Shaping a nanobody against a DUF6626 family protein

The target is a DUF6626 family protein from Alteromonadales, possibly a single domain of it: MQLQDVYAQLKSMNLCKSKYQFSSEFLGMSKGYYSSVVLTRNDKPSICVLSILEYTLKVLASANNGSKNMIAFGSQNKLLWLAEQVRFLIDENCRSRKRKVYSF

The starting binder is a nanobody of 122 residues: QVQLQESGGGSVQAGGSLTLSCAASGYIFSKSSIGWFRQAPGKENEGVAAIYSYRGETTYADSVKGRFTISRDNAKDTVYLRMNSLKPEDTAIYYCASVSPNPETGEQDFYWGQGTQVTVSS

In silico complex, binder last:
Amino acid sequence: MQLQDVYAQLKSMNLCKSKYQFSSEFLGMSKGYYSSVVLTRNDKPSICVLSILEYTLKVLASANNGSKNMIAFGSQNKLLWLAEQVRFLIDENCRSRKRKVYSF
Amino acid sequence: QVQLQESGGGSVQAGGSLTLSCAASGYIFSKSSIGWFRQAPGKENEGVAAIYSYRGETTYADSVKGRFTISRDNAKDTVYLRMNSLKPEDTAIYYCASVSPNPETGEQDFYWGQGTQVTVSS
Repeated sequence: MQLQDVYAQLKSMNLCKSKYQFSSEFLGMSKGYYSSVVLTRNDKPSICVLSILEYTLKVLASANNGSKNMIAFGSQNKLLWLAEQVRFLIDENCRSRKRKVYSF
Repeated sequence: QVQLQESGGGSVQAGGSLTLSCAASGYIFSKSSIGWFRQAPGKENEGVAAIYSYRGETTYADSVKGRFTISRDNAKDTVYLRMNSLKPEDTAIYYCASVSPNPETGEQDFYWGQGTQVTVSS
């Protein structure tokens, strides 16, 4: 799963309405970051940006009290699953950095 | 085919305890999240407790916090709901539900058990 898939899922859940909101509220960056840096320049987000996204998804999941009803259960499960996918992206980046450190 | 089977229901006096079990078959249990729901006579279905596949996160309805505990045993493919300090208001049919996102689409597959009756007399 790529960052663009995370954005699409949040939008389909009505939890994120725009790329500007995604940049600022989910990635902790300037409003244009997702559009310019990620989509146009195809730069990969830093581990720090991805960690902010993972944290934000977990906070949002906790706000949905998943034991209220079946809809809330499903929503909290999906948000936690998205956080897990972001963790996978972080781990891939860490493995790449670890190889560079160990090459000396 | 996914199947969920509840057990452990019965009748108990107020203040008593019961433990419900939700046993799963036919899928990868460790990747599933499990929720307990209940329906009292003449009332709508409500959530009770949930345990998620991601890091074992748990949630509880406000009405059961401090009295009920949800736990998971992946070796037995079973989720437990330990219910202490039971009240007549806890009388209901208790259902377990299972969900996991499809890894290719992100769509969620939901499965329900048949239910088990819990009756708490005053």

The site is mostly helical. The target's M70, F73, L80 and W81 offer hydrophobic surface among the polar Q76, N77 and K78, with the charged E54, K58, E84 and R87 to one side and a loop running from N65 to N69. The binder meets this surface with its three CDR loops and part of its framework. Residues are numbered sequentially along each chain, without an antibody numbering scheme.

All structures and effects described here are computed predictions, and real binding may differ. Each round makes one or two replacements in the current lead, the best design so far.

Round 1. V99A, in CDR3, presumably leaves the binder on par with the starting design. The valine rests against the target's F73 and N77, while alanine reaches only F73. The touch on N77 from this position seems dispensable, but removing it brings no advantage, so V99 stays.

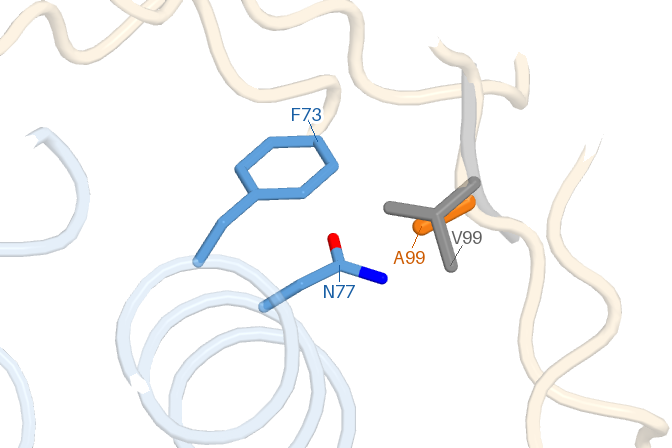
V99A beside the target's F73 and N77, with the old side chain in gray, the new one in orange and target residues in blue. These views use one predicted model apiece and draw its polar contacts as dashes; the text follows the consensus of the predictions, so the two can differ.

Round 2. T59A in CDR2 and T105N in CDR3 are, as I read the prediction, a non-event for binding. Old and new residues alike only graze the target, position 59 at N65, G66, S67 and Q76, and position 105 at Q9. Such light contacts probably leave little to gain or lose. Neither replacement is kept.

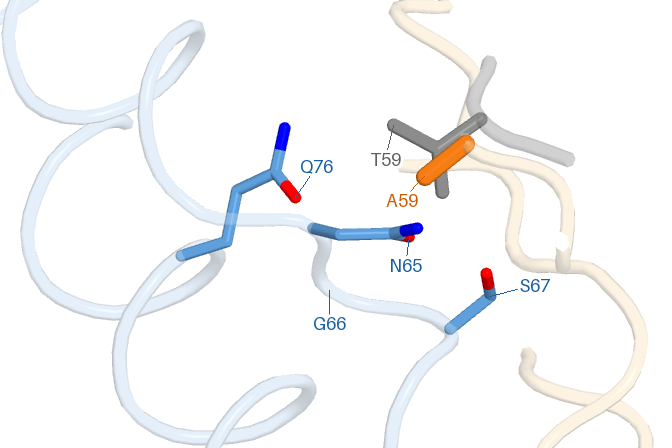
T59A with the target's N65, G66, S67 and Q76.

Round 3. For A50S in CDR2 together with N102S in CDR3, the computed call is favorable. Serine 50 lies against the target's F73 as alanine did, and position 102 still just brushes W81. Elsewhere, the binder's T59 gains a hydrogen bond to Q76, while its Q108 slips off G74. These contacts do not clearly explain the gain, and neither replacement can be credited alone. Both enter the current lead.

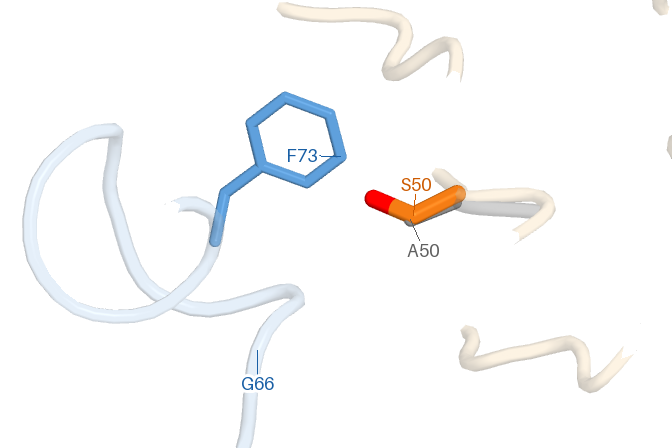
A50S with the target's G66 and F73.

Round 4. Once V99F and E104I are introduced in CDR3, the binder is predicted to be much weaker. Phenylalanine 99 meets the target's N77 and K78 but gives up F73, and position 104 has no lasting contact in either form. The binder also loses hydrogen bonds from T59 to Q76 and from the Y60 and A61 backbone to S67. A bulky ring at 99 may shift the whole binder, though E104I could contribute. The pair is dropped.

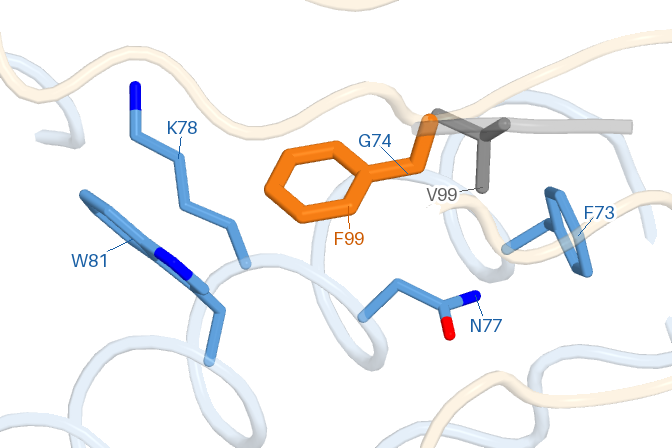
V99F with the target's F73, G74, N77, K78 and W81.

Round 5. Next is R55Y in CDR2, and the predicted outcome is a gain of affinity. The arginine sits close to the target's R87, positive charge beside positive charge. Tyrosine lies against K58, A83 and E84, and hydrogen bonds to E54 and to the backbone of A83 and E84. Nearby, the binder's Y54 trades K58 for W81. A neutral ring with a hydroxyl likely suits this patch of mixed charges, relieving repulsion while adding contact. Y55 joins the current lead.

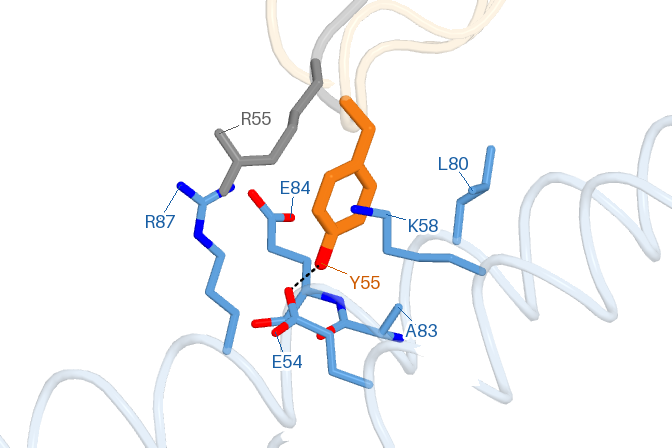
R55Y among the target's E54, K58, L80, A83, E84 and R87.

Round 6. P101I, in CDR3, is expected to make the binder superior to the current lead. Proline touches only the target's W81, whereas isoleucine also reaches N77 and K78, and the binder's Q108 settles back onto G74. The branched hydrocarbon appears to fill the space between the tryptophan ring and its polar neighbors, whose side chains have nonpolar stretches of their own. I101 is carried forward.

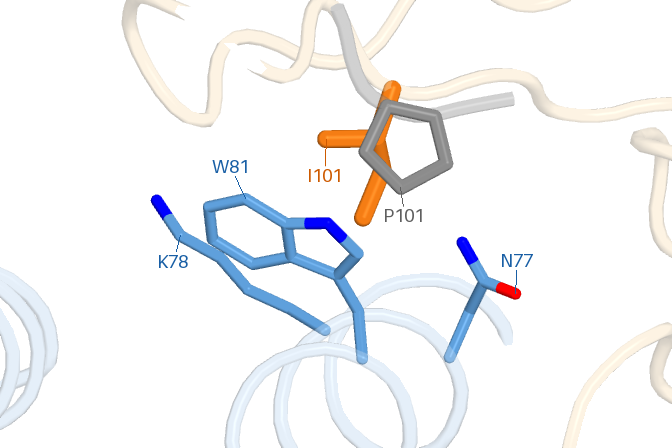
P101I with the target's N77, K78 and W81.

Round 7. I101Y, at the same CDR3 position, looks in the model like a loss for binding. Tyrosine keeps the target's K78 and W81 and adds a hydrogen bond to Q9, but it leaves N77. Backbone hydrogen bonds that the current lead makes from T105 to Q9 and from G106 to K78 also disappear. The larger ring probably displaces the loop, costing more than its new bond returns. I101 stays.

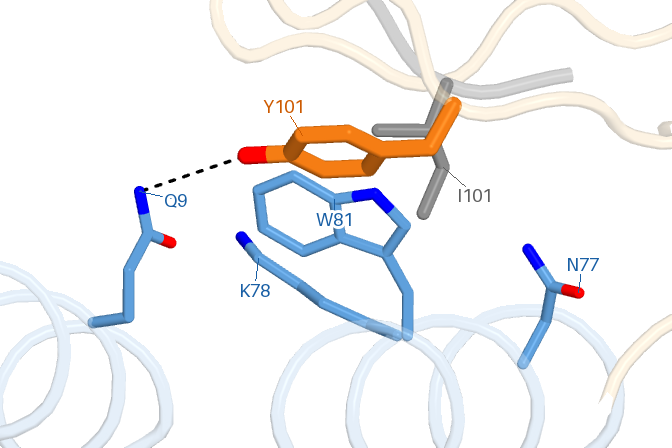
I101Y with the target's Q9, N77, K78 and W81.

Round 8. For Y55S in CDR2 with I101W in CDR3, the predicted verdict is strongly unfavorable. Serine merely skims the target's L80, giving up all the packing and hydrogen bonds of Y55. Tryptophan 101 holds K78 and W81 but misses N77, and the backbone bonds from the binder's T105 and G106 vanish, as they do with tyrosine. Both replacements plausibly hurt, in unknown shares, and neither is kept.

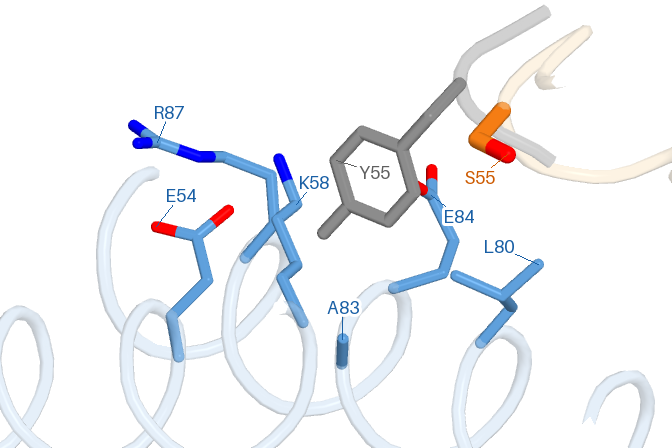
Y55S with the target's E54, K58, L80, A83, E84 and R87.

Round 9. With T105L in CDR3, the modelled binder is neither tighter nor weaker. This position hydrogen bonds to the target's Q9 through its backbone, which leucine does just as threonine did. That would explain why the side chain matters so little here. T105 remains.

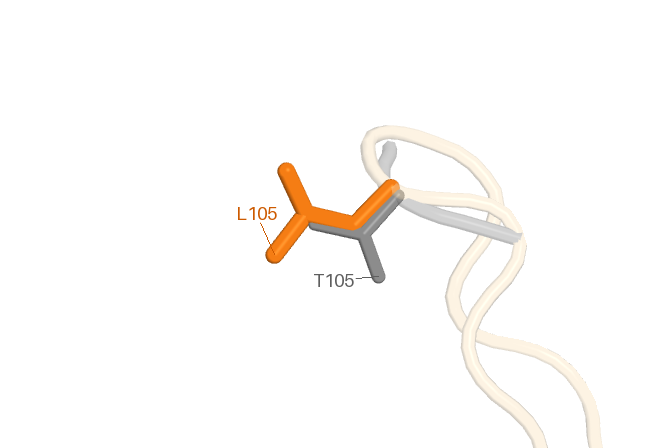
T105L, with no target residue near enough to be drawn.

Round 10. Y52M in CDR2 brings a predicted loss of affinity. Methionine touches the same target residues as tyrosine, F73, Q76, N77 and L80, but the hydrogen bond to Q76 goes. The binder's Y55 picks up L80 without making up the difference. The cause could be the missing bond, or a flexible chain covering this surface less snugly than a flat ring. Y52 is retained.

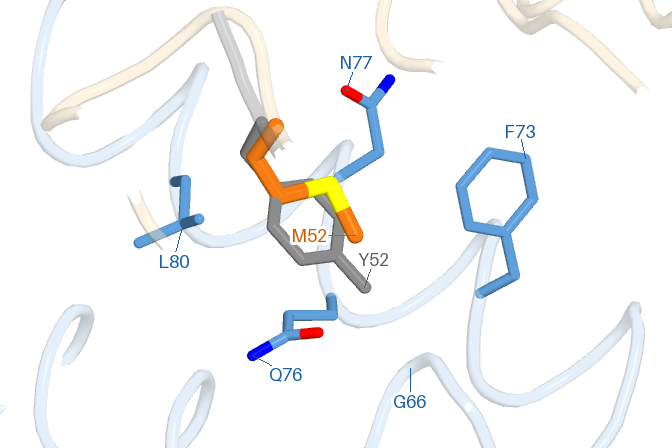
Y52M with the target's G66, F73, Q76, N77 and L80.

Round 11. A97L, at the base of CDR3, should leave predicted binding level with the current lead. Alanine hardly reaches the target's M70 and F73, while leucine sits firmly against both. The binder's F37 already covers these residues, which may be why the extra hydrophobic contact adds nothing. A97 stays.

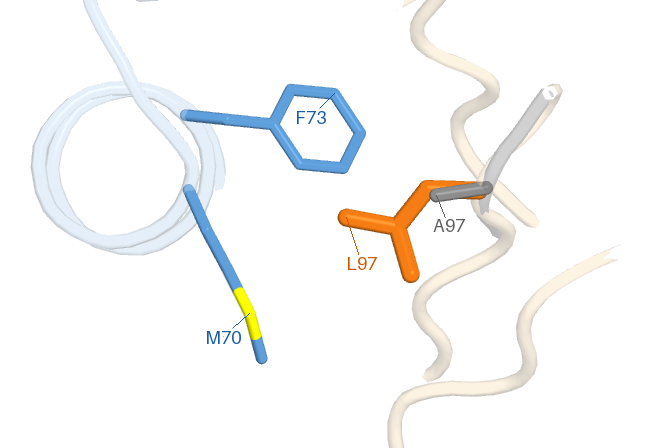
A97L with the target's M70 and F73.

Round 12. Y52N in CDR2 plus I101L in CDR3 is, going by the model, a large loss for binding. Asparagine 52 keeps only the target's L80, letting go of F73, Q76 and N77. Leucine 101, the same size as isoleucine but differently branched, holds K78 and W81 yet misses N77. The binder's Y55 also loses its hold on E54 and A83. Thinner coverage around N77 is a likely cause, though the two replacements cannot be separated. Both are discarded.

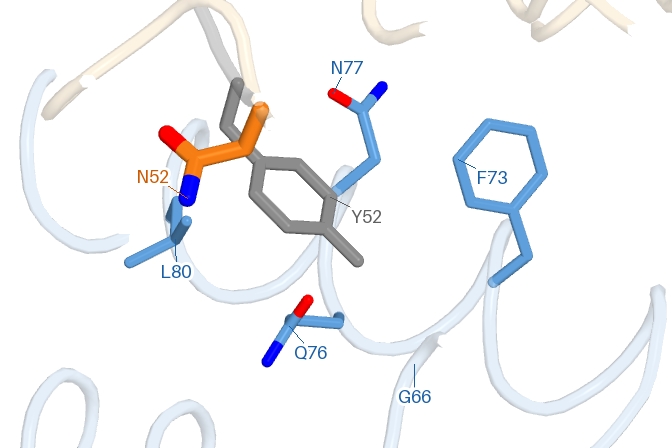
Y52N with the target's G66, F73, Q76, N77 and L80.

Round 13. For S33L in CDR1, the computed call is strongly unfavorable. The small serine sits against the target's F73 and hydrogen bonds to N77. Leucine touches both, adds Q76 and bonds to N77 through its backbone, but the surrounding interface rearranges. The binder's Y52 loses its F73 contact and Q76 bond and moves toward W81 and E84, and framework G47 loses its backbone bond to K68. There seems to be too little room here for leucine. S33 stays.

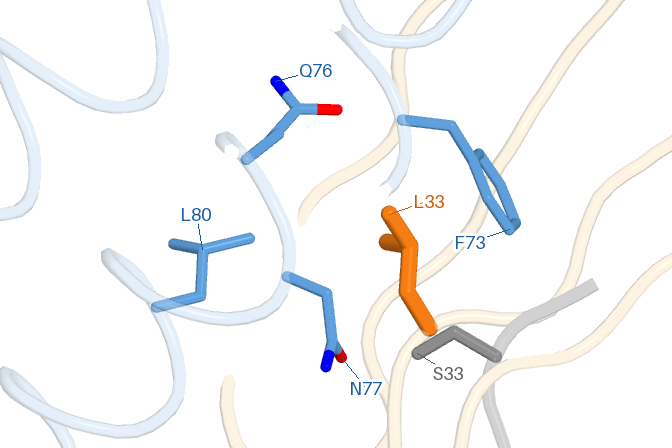
S33L with the target's F73, Q76, N77 and L80.

Round 14. Once S33N in CDR1 and Y52T in CDR2 are in place, the binder is expected to be far weaker. Asparagine 33 still touches the target's F73 and N77 but lacks serine's hydrogen bond. Threonine 52 keeps Q76 and L80 while losing F73, N77 and the bond to Q76. The binder's Y55 also parts from E54 and K58. Either replacement could be responsible, since both disturb the grip on N77, and the pair is set aside.

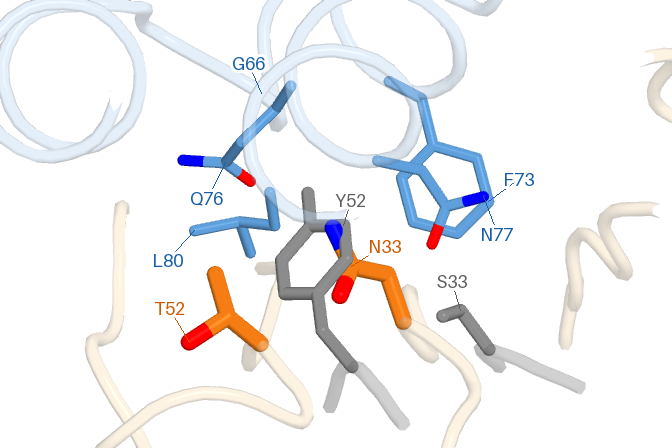
Y52T and S33N with the target's G66, F73, Q76, N77 and L80.

Round 15. Y52T on its own in CDR2 gives a large predicted loss of affinity. Of the target surface that tyrosine covers, threonine reaches only L80. The binder's Y54 moves onto N77 and its Y55 onto L80, without rescuing the design. Shortening this side chain is therefore enough for a loss like the previous round's, probably because it cannot span from F73 to L80. Y52 stays.

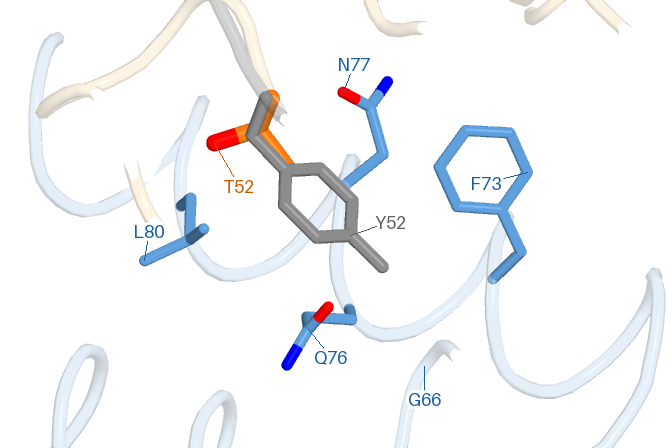
Y52T with the target's G66, F73, Q76, N77 and L80.

Round 16. S102D, in CDR3, presumably leaves the binder even with the current lead. Serine and aspartate both make only glancing contact with the target's W81. The added negative charge appears to find neither a partner nor a conflict at this edge of the interface, and S102 remains.

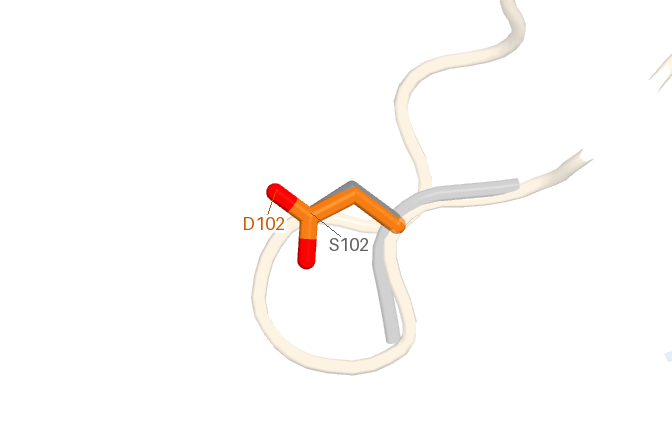
S102D, with no target residue within drawing range.

Round 17. Y55G in CDR2 with V99Y in CDR3 is, by my reading of the prediction, a heavy loss for binding. Glycine has no side chain to maintain the contacts with the target's E54, K58, A83 and E84. Tyrosine 99 keeps F73 and N77 and adds G74, but the binder's Q108 loses G74 and its T105 loses the bond to Q9. An emptied patch and a crowded CDR3 may both contribute. Neither replacement is adopted.

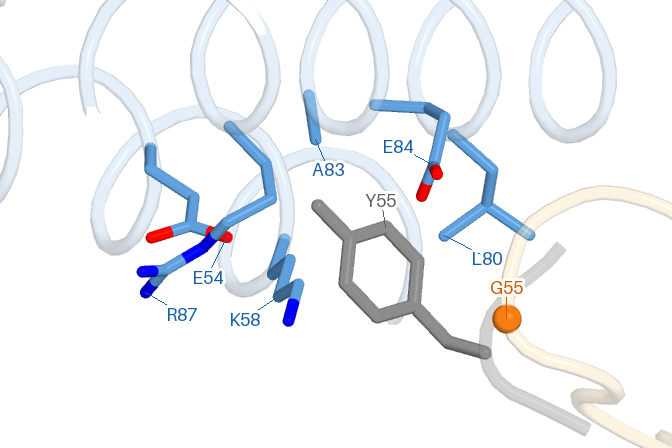
Y55G with the target's E54, K58, L80, A83, E84 and R87.

Round 18. For S33W in CDR1 and P103I in CDR3, the modelled verdict is very unfavorable. Tryptophan touches the target's F73 and N77 without serine's hydrogen bond, while isoleucine 103 only grazes M1 and W81. The binder's S50 and Y52 both come off F73, Y52 shifts toward W81 and E84, and G47 loses K68. The resemblance to S33L points to crowding at 33, although P103I is not tested alone. The current lead is unchanged.

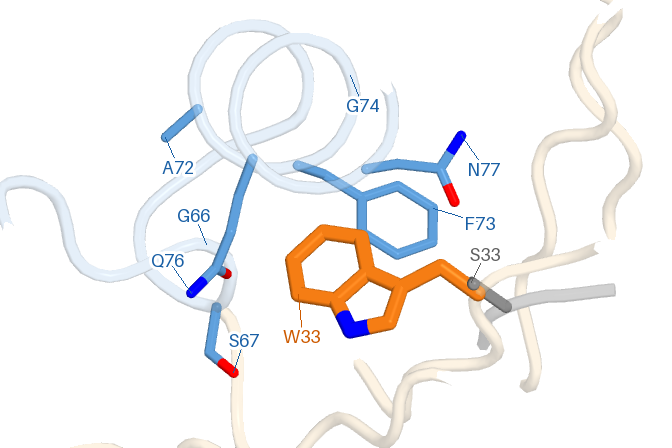
S33W with nearby target residues, including F73, G74, Q76 and N77.

Round 19. With Y52F in CDR2, the binder is predicted to be no tighter and no weaker. Phenylalanine covers the target's F73, Q76, N77 and L80 and lacks only the hydrogen bond to Q76. Methionine lacks that bond too and fares worse, so the aromatic ring seems to be what matters, with the hydroxyl optional. Y52 is kept.

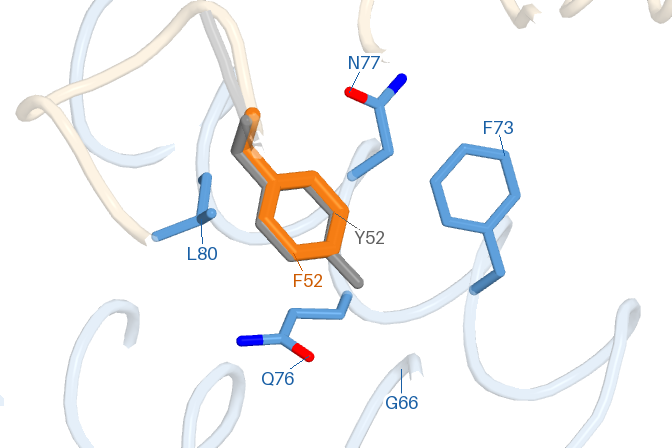
Y52F with the target's G66, F73, Q76, N77 and L80.

The best design overall is the one from round 6, carrying A50S, R55Y, P101I and N102S, and it is predicted to bind far better than the start, with a confidently modelled interface: QVQLQESGGGSVQAGGSLTLSCAASGYIFSKSSIGWFRQAPGKENEGVASIYSYYGETTYADSVKGRFTISRDNAKDTVYLRMNSLKPEDTAIYYCASVSISPETGEQDFYWGQGTQVTVSS

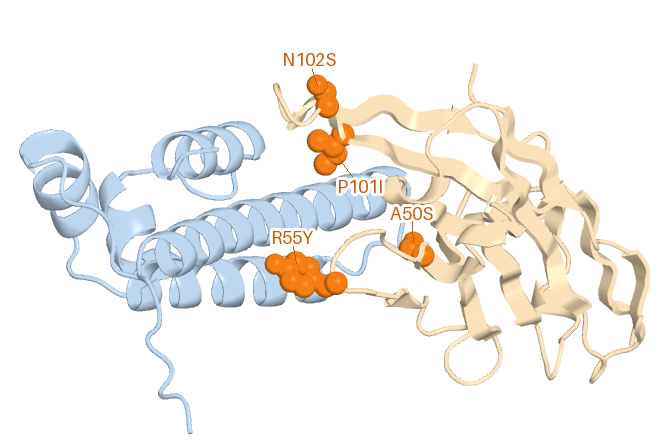
The whole final complex, with the target in pale blue, the binder in pale orange and side chains that differ from the start as orange spheres.

So what does this target want? The predictions favor close coverage of its helical face from F73 to W81. On the binder, that means an aromatic ring at 52, tyrosine or phenylalanine, and a small serine at 33 that touches F73 and hydrogen bonds to N77. Valine or alanine suffices at 99. At 101 they favor isoleucine, the only residue tried there that reaches N77 along with K78 and W81. At 55 they favor tyrosine, which can both pack and hydrogen bond around the target's E54, K58, A83 and E84.

Around this core, the binder's F37, F110 and W112 cover the target's M70, its Q108 bonds to G74 and N77, and backbone bonds tie it to S67, K68, K78 and Q9. These contacts look worth preserving, though most are not tested directly. Serines at 50 and 102 are favored as a pair, while the replacements tried at 59, 97 and 105 make little difference.

The predictions argue against bulk at 33, short or flexible side chains at 52, an arginine at 55 beside the target's R87, and tyrosine at 101. Designs with a tiny residue at 55, a ring at 99, or leucine or tryptophan at 101 also fare poorly, though always alongside another replacement. Extra contact at one position seems to help only when the rest of the interface can stay in place.